Researcher: An arginine on a loop, far in sequence from the rest of the site, stands out on this adenylate kinase from Hyphomicrobiales. The binder is a nanobody, and both chains are numbered sequentially.

Target: MRLVLLGAPGAGKGTQADAISKRYCVPHLSTGDILRAEVRSETKLGLAIRSTIDSGKLVPDDVIADVVAQRLLQGDAARGFILDGFPRSVPQARWLDGLLSDDRIDAVVELVVDEAVVLARVINRARLARENATDVRKDDDVETMRVRLEAYKVATLPLSAYYERQGLLHRIDGMMAVDRVTAEIFKAADATMRGRPVDAC

Starting nanobody: EVQLVESGGGLVQPGGSLRLSCAASGRTIEGFDTGWFRQAPGQEREFVALIQGGGGGTDYSDSAKGRFTISRDNAKNTVYLQMNSLKPEDTGVYFCAADNFWLEDEVYWGQGTQVTVSS

The predicted pose of the binder on its target:
């Protein structure tokens, strides 16, 4: 199973990624984790990325694509993966399609959210953290979440259209109960397997 | 780190124009999603406009569409908000924010610039 996961910050992607990873025996590959692992490995790409970051410069898109390509070549991704945070643009999506060639993306799942509900969830987590004398995460700041929700909207519209035109996009109501969201994801993903067996982990 | 400094605010009459600047230092913000948010006294901070990093798309609030334009000059490491046909309702402190989605960095905020629209 080769899956791209789309969803706003706070949509519960991590929970769903864990469930998908267990069902289809594929790794969850977040862009941030991929970049950090490449830097830690001290490969040619990792050293270039570290140098760029240390100088205060933006990591170029072609470098990010190379990092993703290197990660997808590793043995644990050979049978599939869940990509989270990449692609972020239509040019990156086209590049990914070319990289995968015959091992095409099977499905793109978009977790659709209500912004007001997401913001309410952030407010509640911050309140609970304060009541339990734990640190309030930066991700639980309402104003930070507003920025990230707007950024997500700008990025998602053309990318969703790209995958929808290919018949790969599955929009799932992310506001349902967690187990109902999981069931809908599995229904959509199982249909794309077209009778291919899901190996036991 | 990224530091953001807004400028270009001031007092303007209704129907007037202002151009806000968000100058970044410490890192280039070309790849950052950068936006403008505003806060009127006693109100919550609200979205105005955002430009996606890497030469991507833009988005505007309903109140900004058709009157405001966000743009970026990568050579100056600066994001602009051109505000035309200003109304008293546009009065508030305008904040610049930058978010680097790729590295999941902290969202960076400027200290704000005052815009006042009154006769």
């Amino acid at each position: 199973m080769r899956l791209v996961l789309l969803g706003a910050p706070g949509a519960g992607k991590g929970t769903q990624a864990d469930a998908i990873s267990k069902r289809y025996c594929v790794p969850h590959l977040s862009t941030g984790d991929i970049l950090r692992a490449e830097v830690r490995s001290e490969t040619k790409l990792g050293l270039a990325i570290r140098s760029t970051i240390d100088s205060g410069k933006l990591v170029p898109d072609d470098v990010i694509a190379d990092v993703v390509a290197q990660r997808l070549l590793q043995g644990d991704a050979a049978r599939g993966f869940i990509l989270d945070g990449f692609p972020r643009s239509v040019p990156q999506a086209r590049w990914l399609d070319g990289l995968l060639s015959d091992d095409r993306i099977d499905a793109v799942v978009e977790l659709v959210v209500d912004e007001a509900v997401v913001l309410a969830r952030v407010i509640n987590r911050a309140r609970l953290a304060r009541e339990n004398a734990t640190d309030v995460r930066k991700d639980d700041d309402v104003e930070t979440m507003r920025v990230r929700l707007e950024a997500y909207k700008v990025a998602t519209l053309p990318l969703s259209a790209y995958y929808e035109r290919q018949g790969l996009l599955h929009r799932i109501d992310g506001m349902m109960a967690v187990d109902r969201v999981t069931a809908e994801i599995f229904k959509a993903a199982d249909a794309t397997m077209r009778g291919r067996p899901v190996d036991a982990c | 780190e990224v530091q953001l400094v807004e400028s270009g605010g001031g007092l303007v009459q209704p129907g007037g124009s202002l151009r806000l600047s968000c100058a970044a230092s410490g890192r280039t913000i070309e790849g950052f999603d950068t936006g403008w948010f505003r806060q009127a006294p006693g109100q919550e901070r609200e979205f105005v406009a955002l430009i996606q990093g890497g030469g991507g798309g833009t988005d505007y609030s309903d109140s900004a569409k058709g009157r405001f334009t966000i743009s970026r000059d990568n050579a100056k490491n600066t994001v602009y908000l051109q505000m035309n046909s200003l109304k008293p309702e546009d009065t508030g402190v305008y904040f610049c924010a930058a978010d680097n989605f790729w590295l999941e960095d902290e969202v960076y905020w400027g200290q704000g610039t005052q815009v006042t629209v009154s006769s």

Modeller: That arginine is the target's R88. The site also includes a helix and loop from I53 to V59, and a helical stretch from E143 to L157. Every structure and binding effect here is computed, not measured. The starting nanobody has no reliably predicted position on the target, so its residues have no known contacts.

Researcher: What does E104V+V107I do in the binder's CDR3?

Modeller: It trades an acid for valine and enlarges a hydrophobic side chain. The calculation disfavors the pair, and the binder's position remains uncertain.

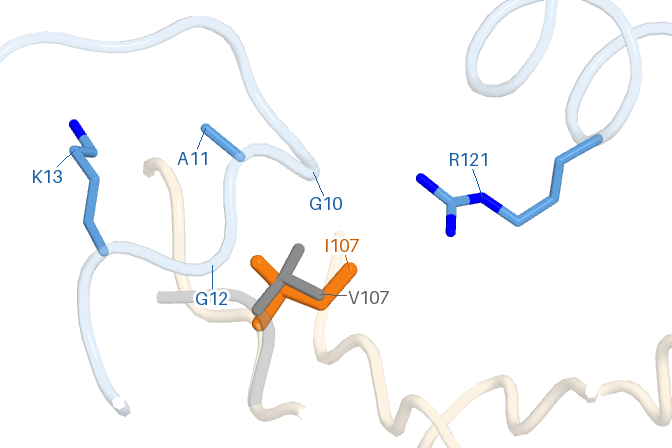
V107I near target K13 and R121, with the old binder laid onto the new pose, the old side chain gray, the new one orange and target residues blue. Each close-up shows one of several predicted models, with close polar atoms joined by dashes; the description keeps to bonds found in a majority of the models.

Researcher: And D33W, a large aromatic replacing an acid in CDR1?

Modeller: That is a predicted loss. With neither version reliably placed, no contact explains it.

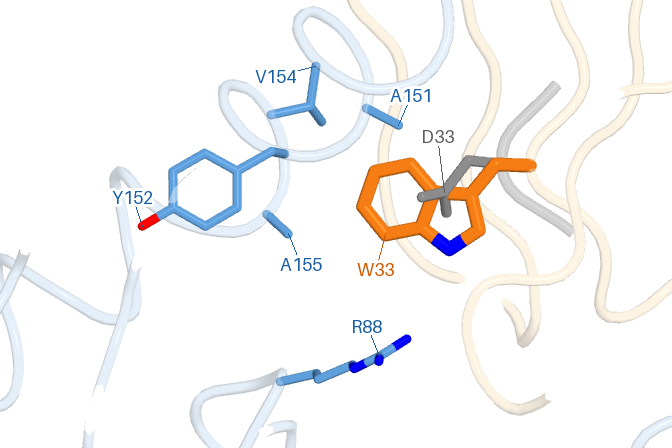
D33W with target R88, A151, Y152 and V154.

Researcher: What about G31Y+D33V in the same loop?

Modeller: A flexible glycine and the acid both give way to more hydrophobic residues. This is disfavored by the calculation, and still no dependable pose emerges.

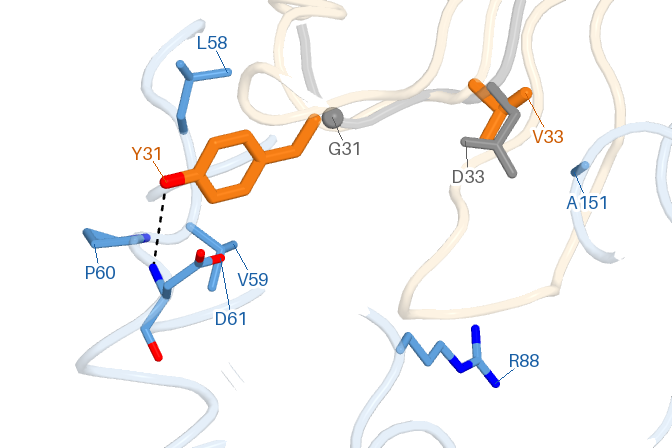
G31Y+D33V with target L58, V59, R88 and A151.

Researcher: How does Q52W fare in CDR2?

Modeller: Replacing the polar amide with a broad ring system brings a predicted loss. Where the ring would sit is unclear.

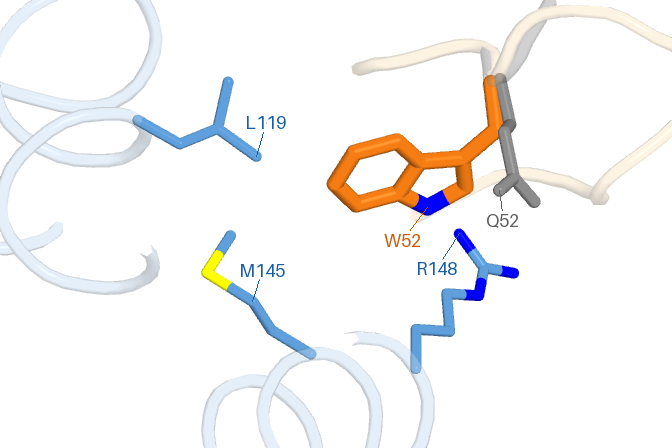
Q52W with target L119, M145 and R148, the old binder laid onto the new pose.

Researcher: Suppose CDR1 takes G31M+D33L?

Modeller: Both new side chains are hydrophobic and nonaromatic. The calculation disfavors them together, leaving the interface unresolved.

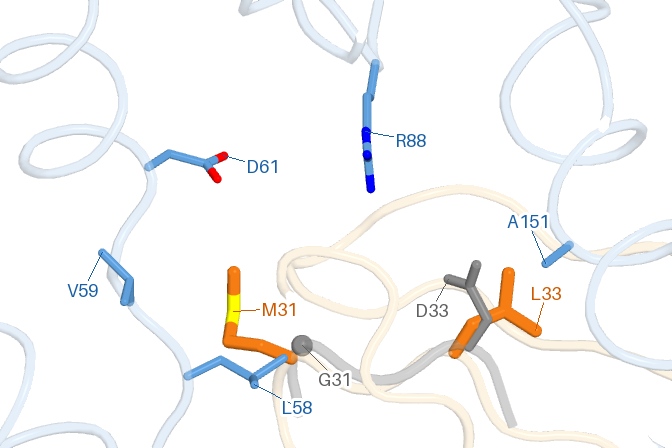
G31M+D33L with target L58, V59, R88 and A151.

Researcher: What comes of R27F+L50K?

Modeller: It removes a positive charge from CDR1 and adds one to CDR2. The result is a predicted loss that cannot be assigned to either edit.

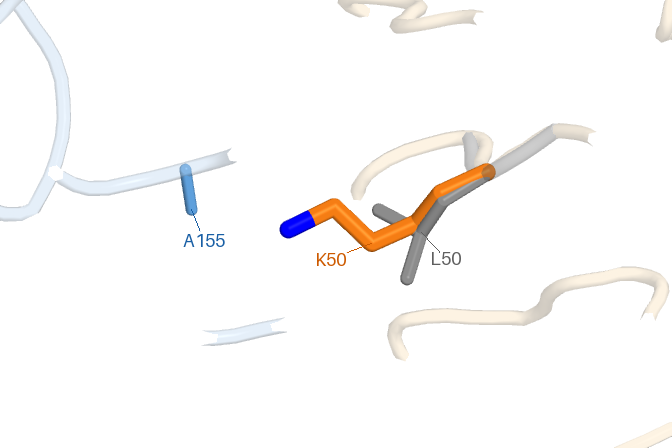
L50K near target A155, the old binder laid onto the new pose.

Researcher: And Q52G, which removes that CDR2 side chain altogether?

Modeller: Like tryptophan there, glycine is disfavored by the calculation. Neither gives a trustworthy pose from which to infer why.

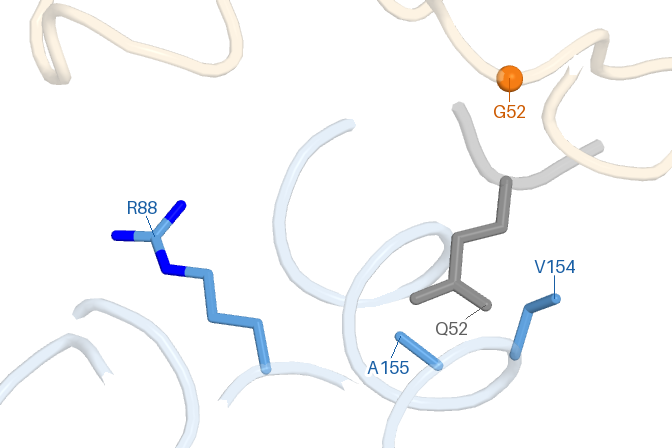
Q52G with target R88, V154 and A155.

Researcher: How about L50R+E106G?

Modeller: Adding a base in CDR2 and removing an acid from CDR3 makes the binder more positive. A predicted loss follows, with the docking still unsettled.

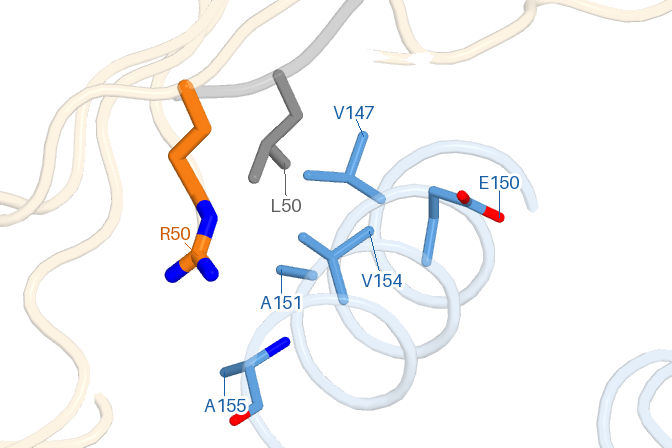
L50R with target V147, E150, A151 and V154.

Researcher: What if the combination is L50R+T58Y, both in CDR2?

Modeller: The calculation disfavors that too, again without usable contacts. All these variants with a base at binder position 50 lose ground, but each carries a second edit, so the base alone cannot be blamed.

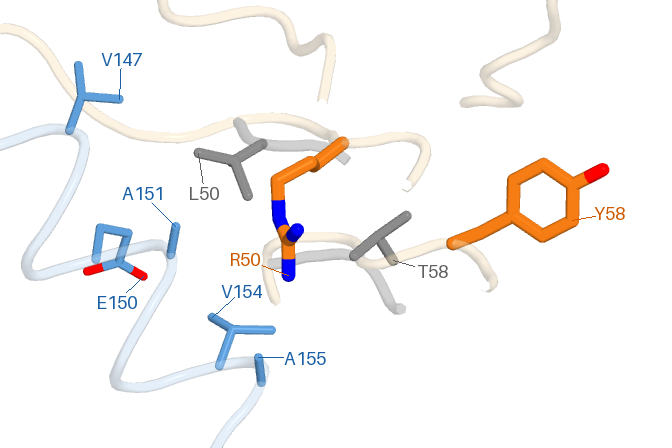
L50R+T58Y with target E150, A151 and V154.

Researcher: What does W102K do in CDR3?

Modeller: Exchanging the aromatic for a flexible, charged chain is a predicted loss. There is no reliable interface to interpret.

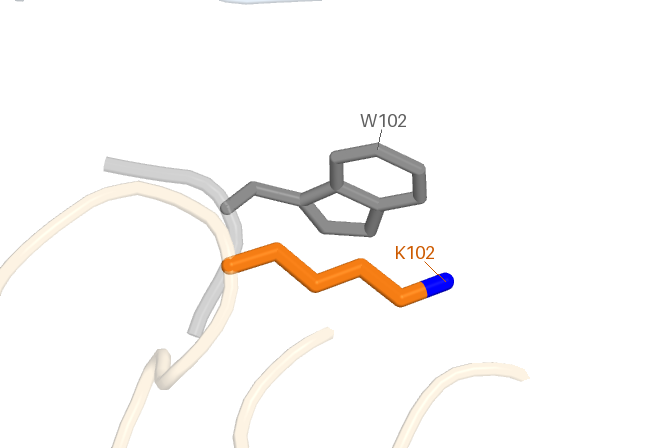
W102K, the old binder laid onto the new pose, with no target residue close enough to draw.

Researcher: And D99S, also in CDR3?

Modeller: The acid becomes a small, neutral polar residue. This is disfavored by the calculation, for no clear structural reason, and the starting design remains the running best.

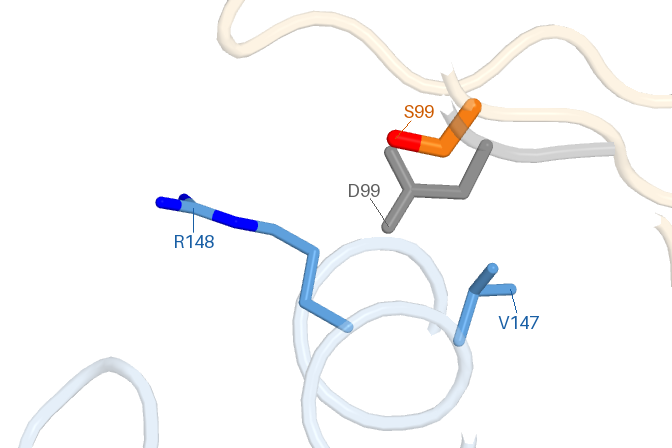
D99S with target V147 and R148.

Researcher: What happens with W102Y+V107L?

Modeller: Neither old CDR3 residue has a defined partner. The pair is a predicted gain and becomes the running best, now with a credible pose. Binder Y102 lies against target L35, L58 and V59 and hydrogen bonds to the backbone of V59. Binder L107 rests on T144 and V147 of the target's helix. Tyrosine offers both a ring for hydrophobic packing and a polar group, while leucine suits the helix's nonpolar surface. They plausibly anchor CDR3 on both sides of the site, though their contributions cannot be separated.

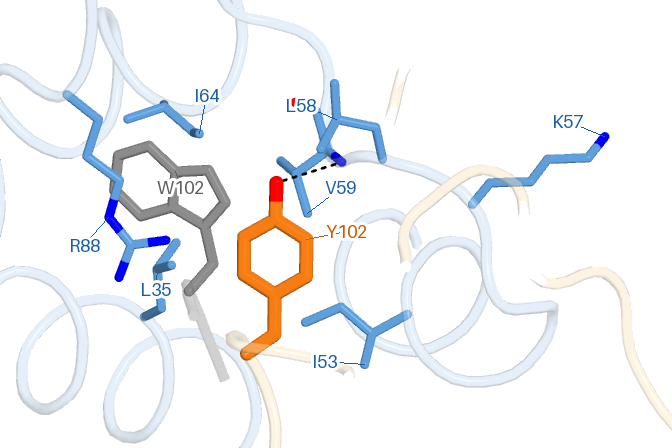
W102Y with target L35, I53, L58, V59 and R88.

Researcher: On that design, what does G54Y do in CDR2?

Modeller: Binder G54 only grazes target L58. Tyrosine there is a large predicted loss, and the pose is no longer reliable. There may be too little room for a ring beside the target's loop.

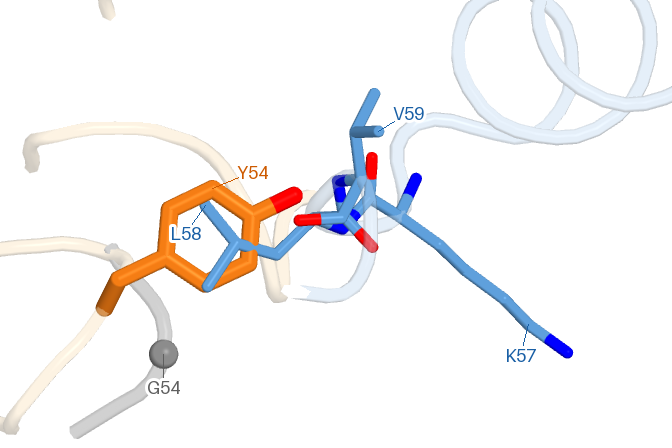
G54Y with target K57, L58 and V59, the variant laid onto the earlier design's pose.

Researcher: What about G31Q+D99G?

Modeller: In CDR1, G31 makes a backbone hydrogen bond with the backbone of target G56. In CDR3, D99 touches target V147 and forms a salt bridge with R148. The calculation strongly disfavors the pair, and the binder loses its defined position. Glutamine may crowd the close backbone approach, or glycine may leave a gap against the helix, but this variant cannot distinguish the two.

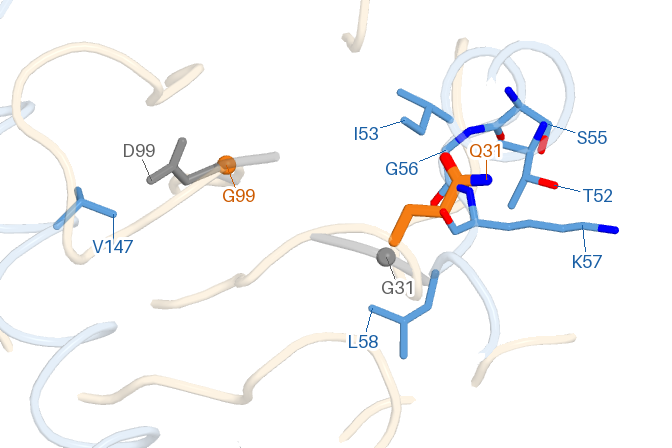
G31Q+D99G with target G56, K57, L58 and V147, the variant laid onto the earlier design's pose.

Researcher: And D99L alone?

Modeller: It gives up the same salt bridge to R148 and replaces the acid that touches V147. This is favored by the calculation and becomes the running best. Binder L99 packs against both target residues, and Y102 picks up contact with target R88. Arginine has a hydrocarbon stretch beneath its charged tip, so leucine can cover it along with the valine. Nonpolar bulk seems more useful here than charge, which would also fit the losses with serine and glycine, although those came in different contexts.

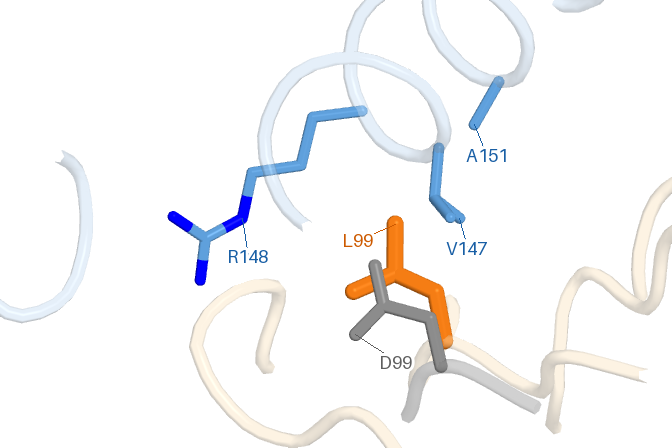
D99L with target V147, R148 and A151.

Researcher: How does D59R fare in CDR2?

Modeller: Binder D59 touches target V154 and sits near E150, another acid. Reversing the charge gives a predicted gain, and the edit is carried forward. R59 forms a salt bridge with E150 and lies along K153 and V154. Turning repulsion into attraction probably outweighs its new proximity to the positive K153. The binder's CDR1 also adjusts around target G56: G31 makes its backbone hydrogen bond and F32 gains contact, while R27 loses contact.

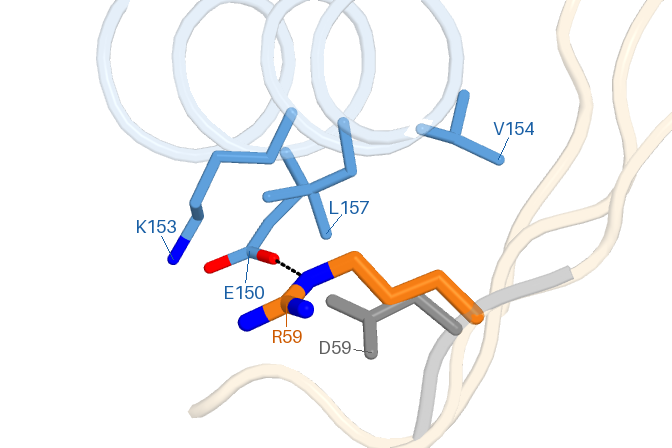
D59R with target E150, K153, V154 and L157.

Researcher: What does L107E do?

Modeller: It replaces the CDR3 leucine resting on target T144 and V147. The calculation disfavors it, so leucine stays. E107 still touches T144 and adds a hydrogen bond to it, but no longer reaches V147. Elsewhere, binder R27, F32 and Y102 lose contact with target S55, G56 and L35, respectively. One hydrogen bond apparently cannot repay the lost hydrophobic packing, and nearby target E143 may make an acid less welcome.

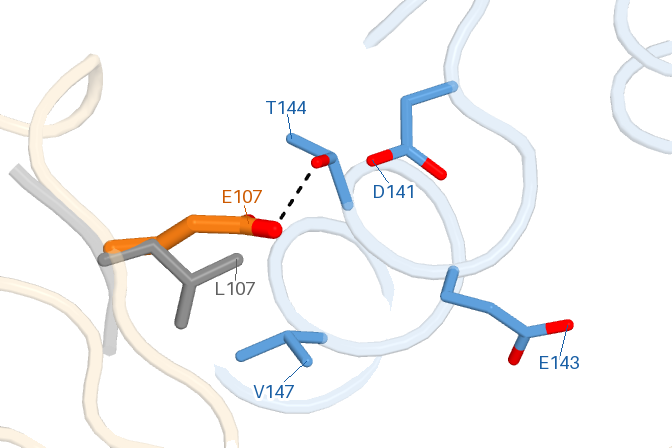
L107E with target D141, E143, T144 and V147.

Researcher: And G54A+F101Y?

Modeller: G54 in CDR2 just brushes target L58. F101 in CDR3 packs against L58 and R88, with its backbone hydrogen bonding to R88. Together the edits are a predicted gain and join the running best. Binder A54 now packs against L58, as does E30. Y101 keeps both interactions with R88 but leaves L58. Binder T28 loses a backbone hydrogen bond with target S55, and Y102 loses contact with L35 and I64. A methyl group may fit at position 54 where a ring could not, but neither edit is isolated, and this mixed set of contacts only partly explains the gain.

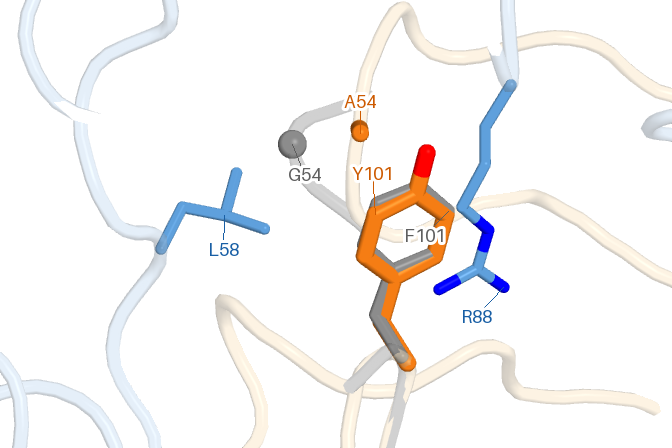
F101Y+G54A with target L58 and R88.

Researcher: Which design is best overall?

Modeller: The one carrying G54A+D59R+D99L+F101Y+W102Y+V107L. It is a large predicted gain over the start, with a confidently modelled interface.

Final nanobody: EVQLVESGGGLVQPGGSLRLSCAASGRTIEGFDTGWFRQAPGQEREFVALIQGAGGGTRYSDSAKGRFTISRDNAKNTVYLQMNSLKPEDTGVYFCAALNYYLEDELYWGQGTQVTVSS

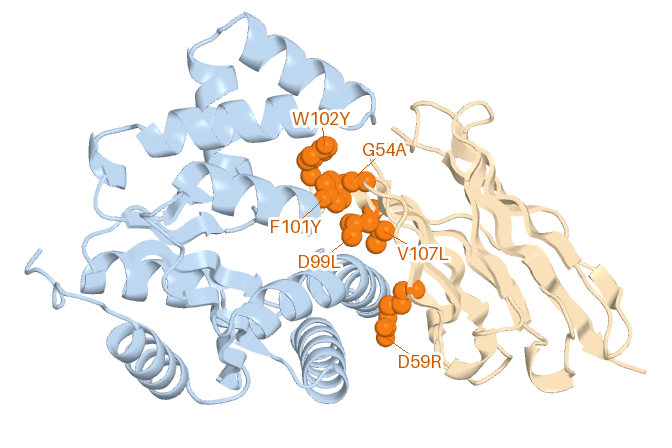
The whole final complex, with the target pale blue, the binder pale orange and side chains that differ from the start as orange spheres.

Researcher: So what does this target want from a binder?

Modeller: The predictions favor hydrophobic cover around target V147, supplied by leucines at binder positions 99 and 107, together with A97 and framework residues F37 and W109. Farther along that helix, binder L50 lies against E150, A151 and V154. Charges are useful where they meet a complementary partner: binder R59 pairs with target E150, and framework E44 with R146.

Across the site, the favored design places Y102 against target I53, L58 and V59, with a hydrogen bond to the V59 backbone, and Y101 against R88. Small residues accommodate the target's loop, with binder G31 at G56 and A54 at L58.

The predictions argue against a bulky ring at binder position 54 and against acids at 59, 99 and 107. At the last two, hydrophobic packing is favored even over a salt bridge or a hydrogen bond. Losses from before the binder has a reliable pose say much less about what any one position needs.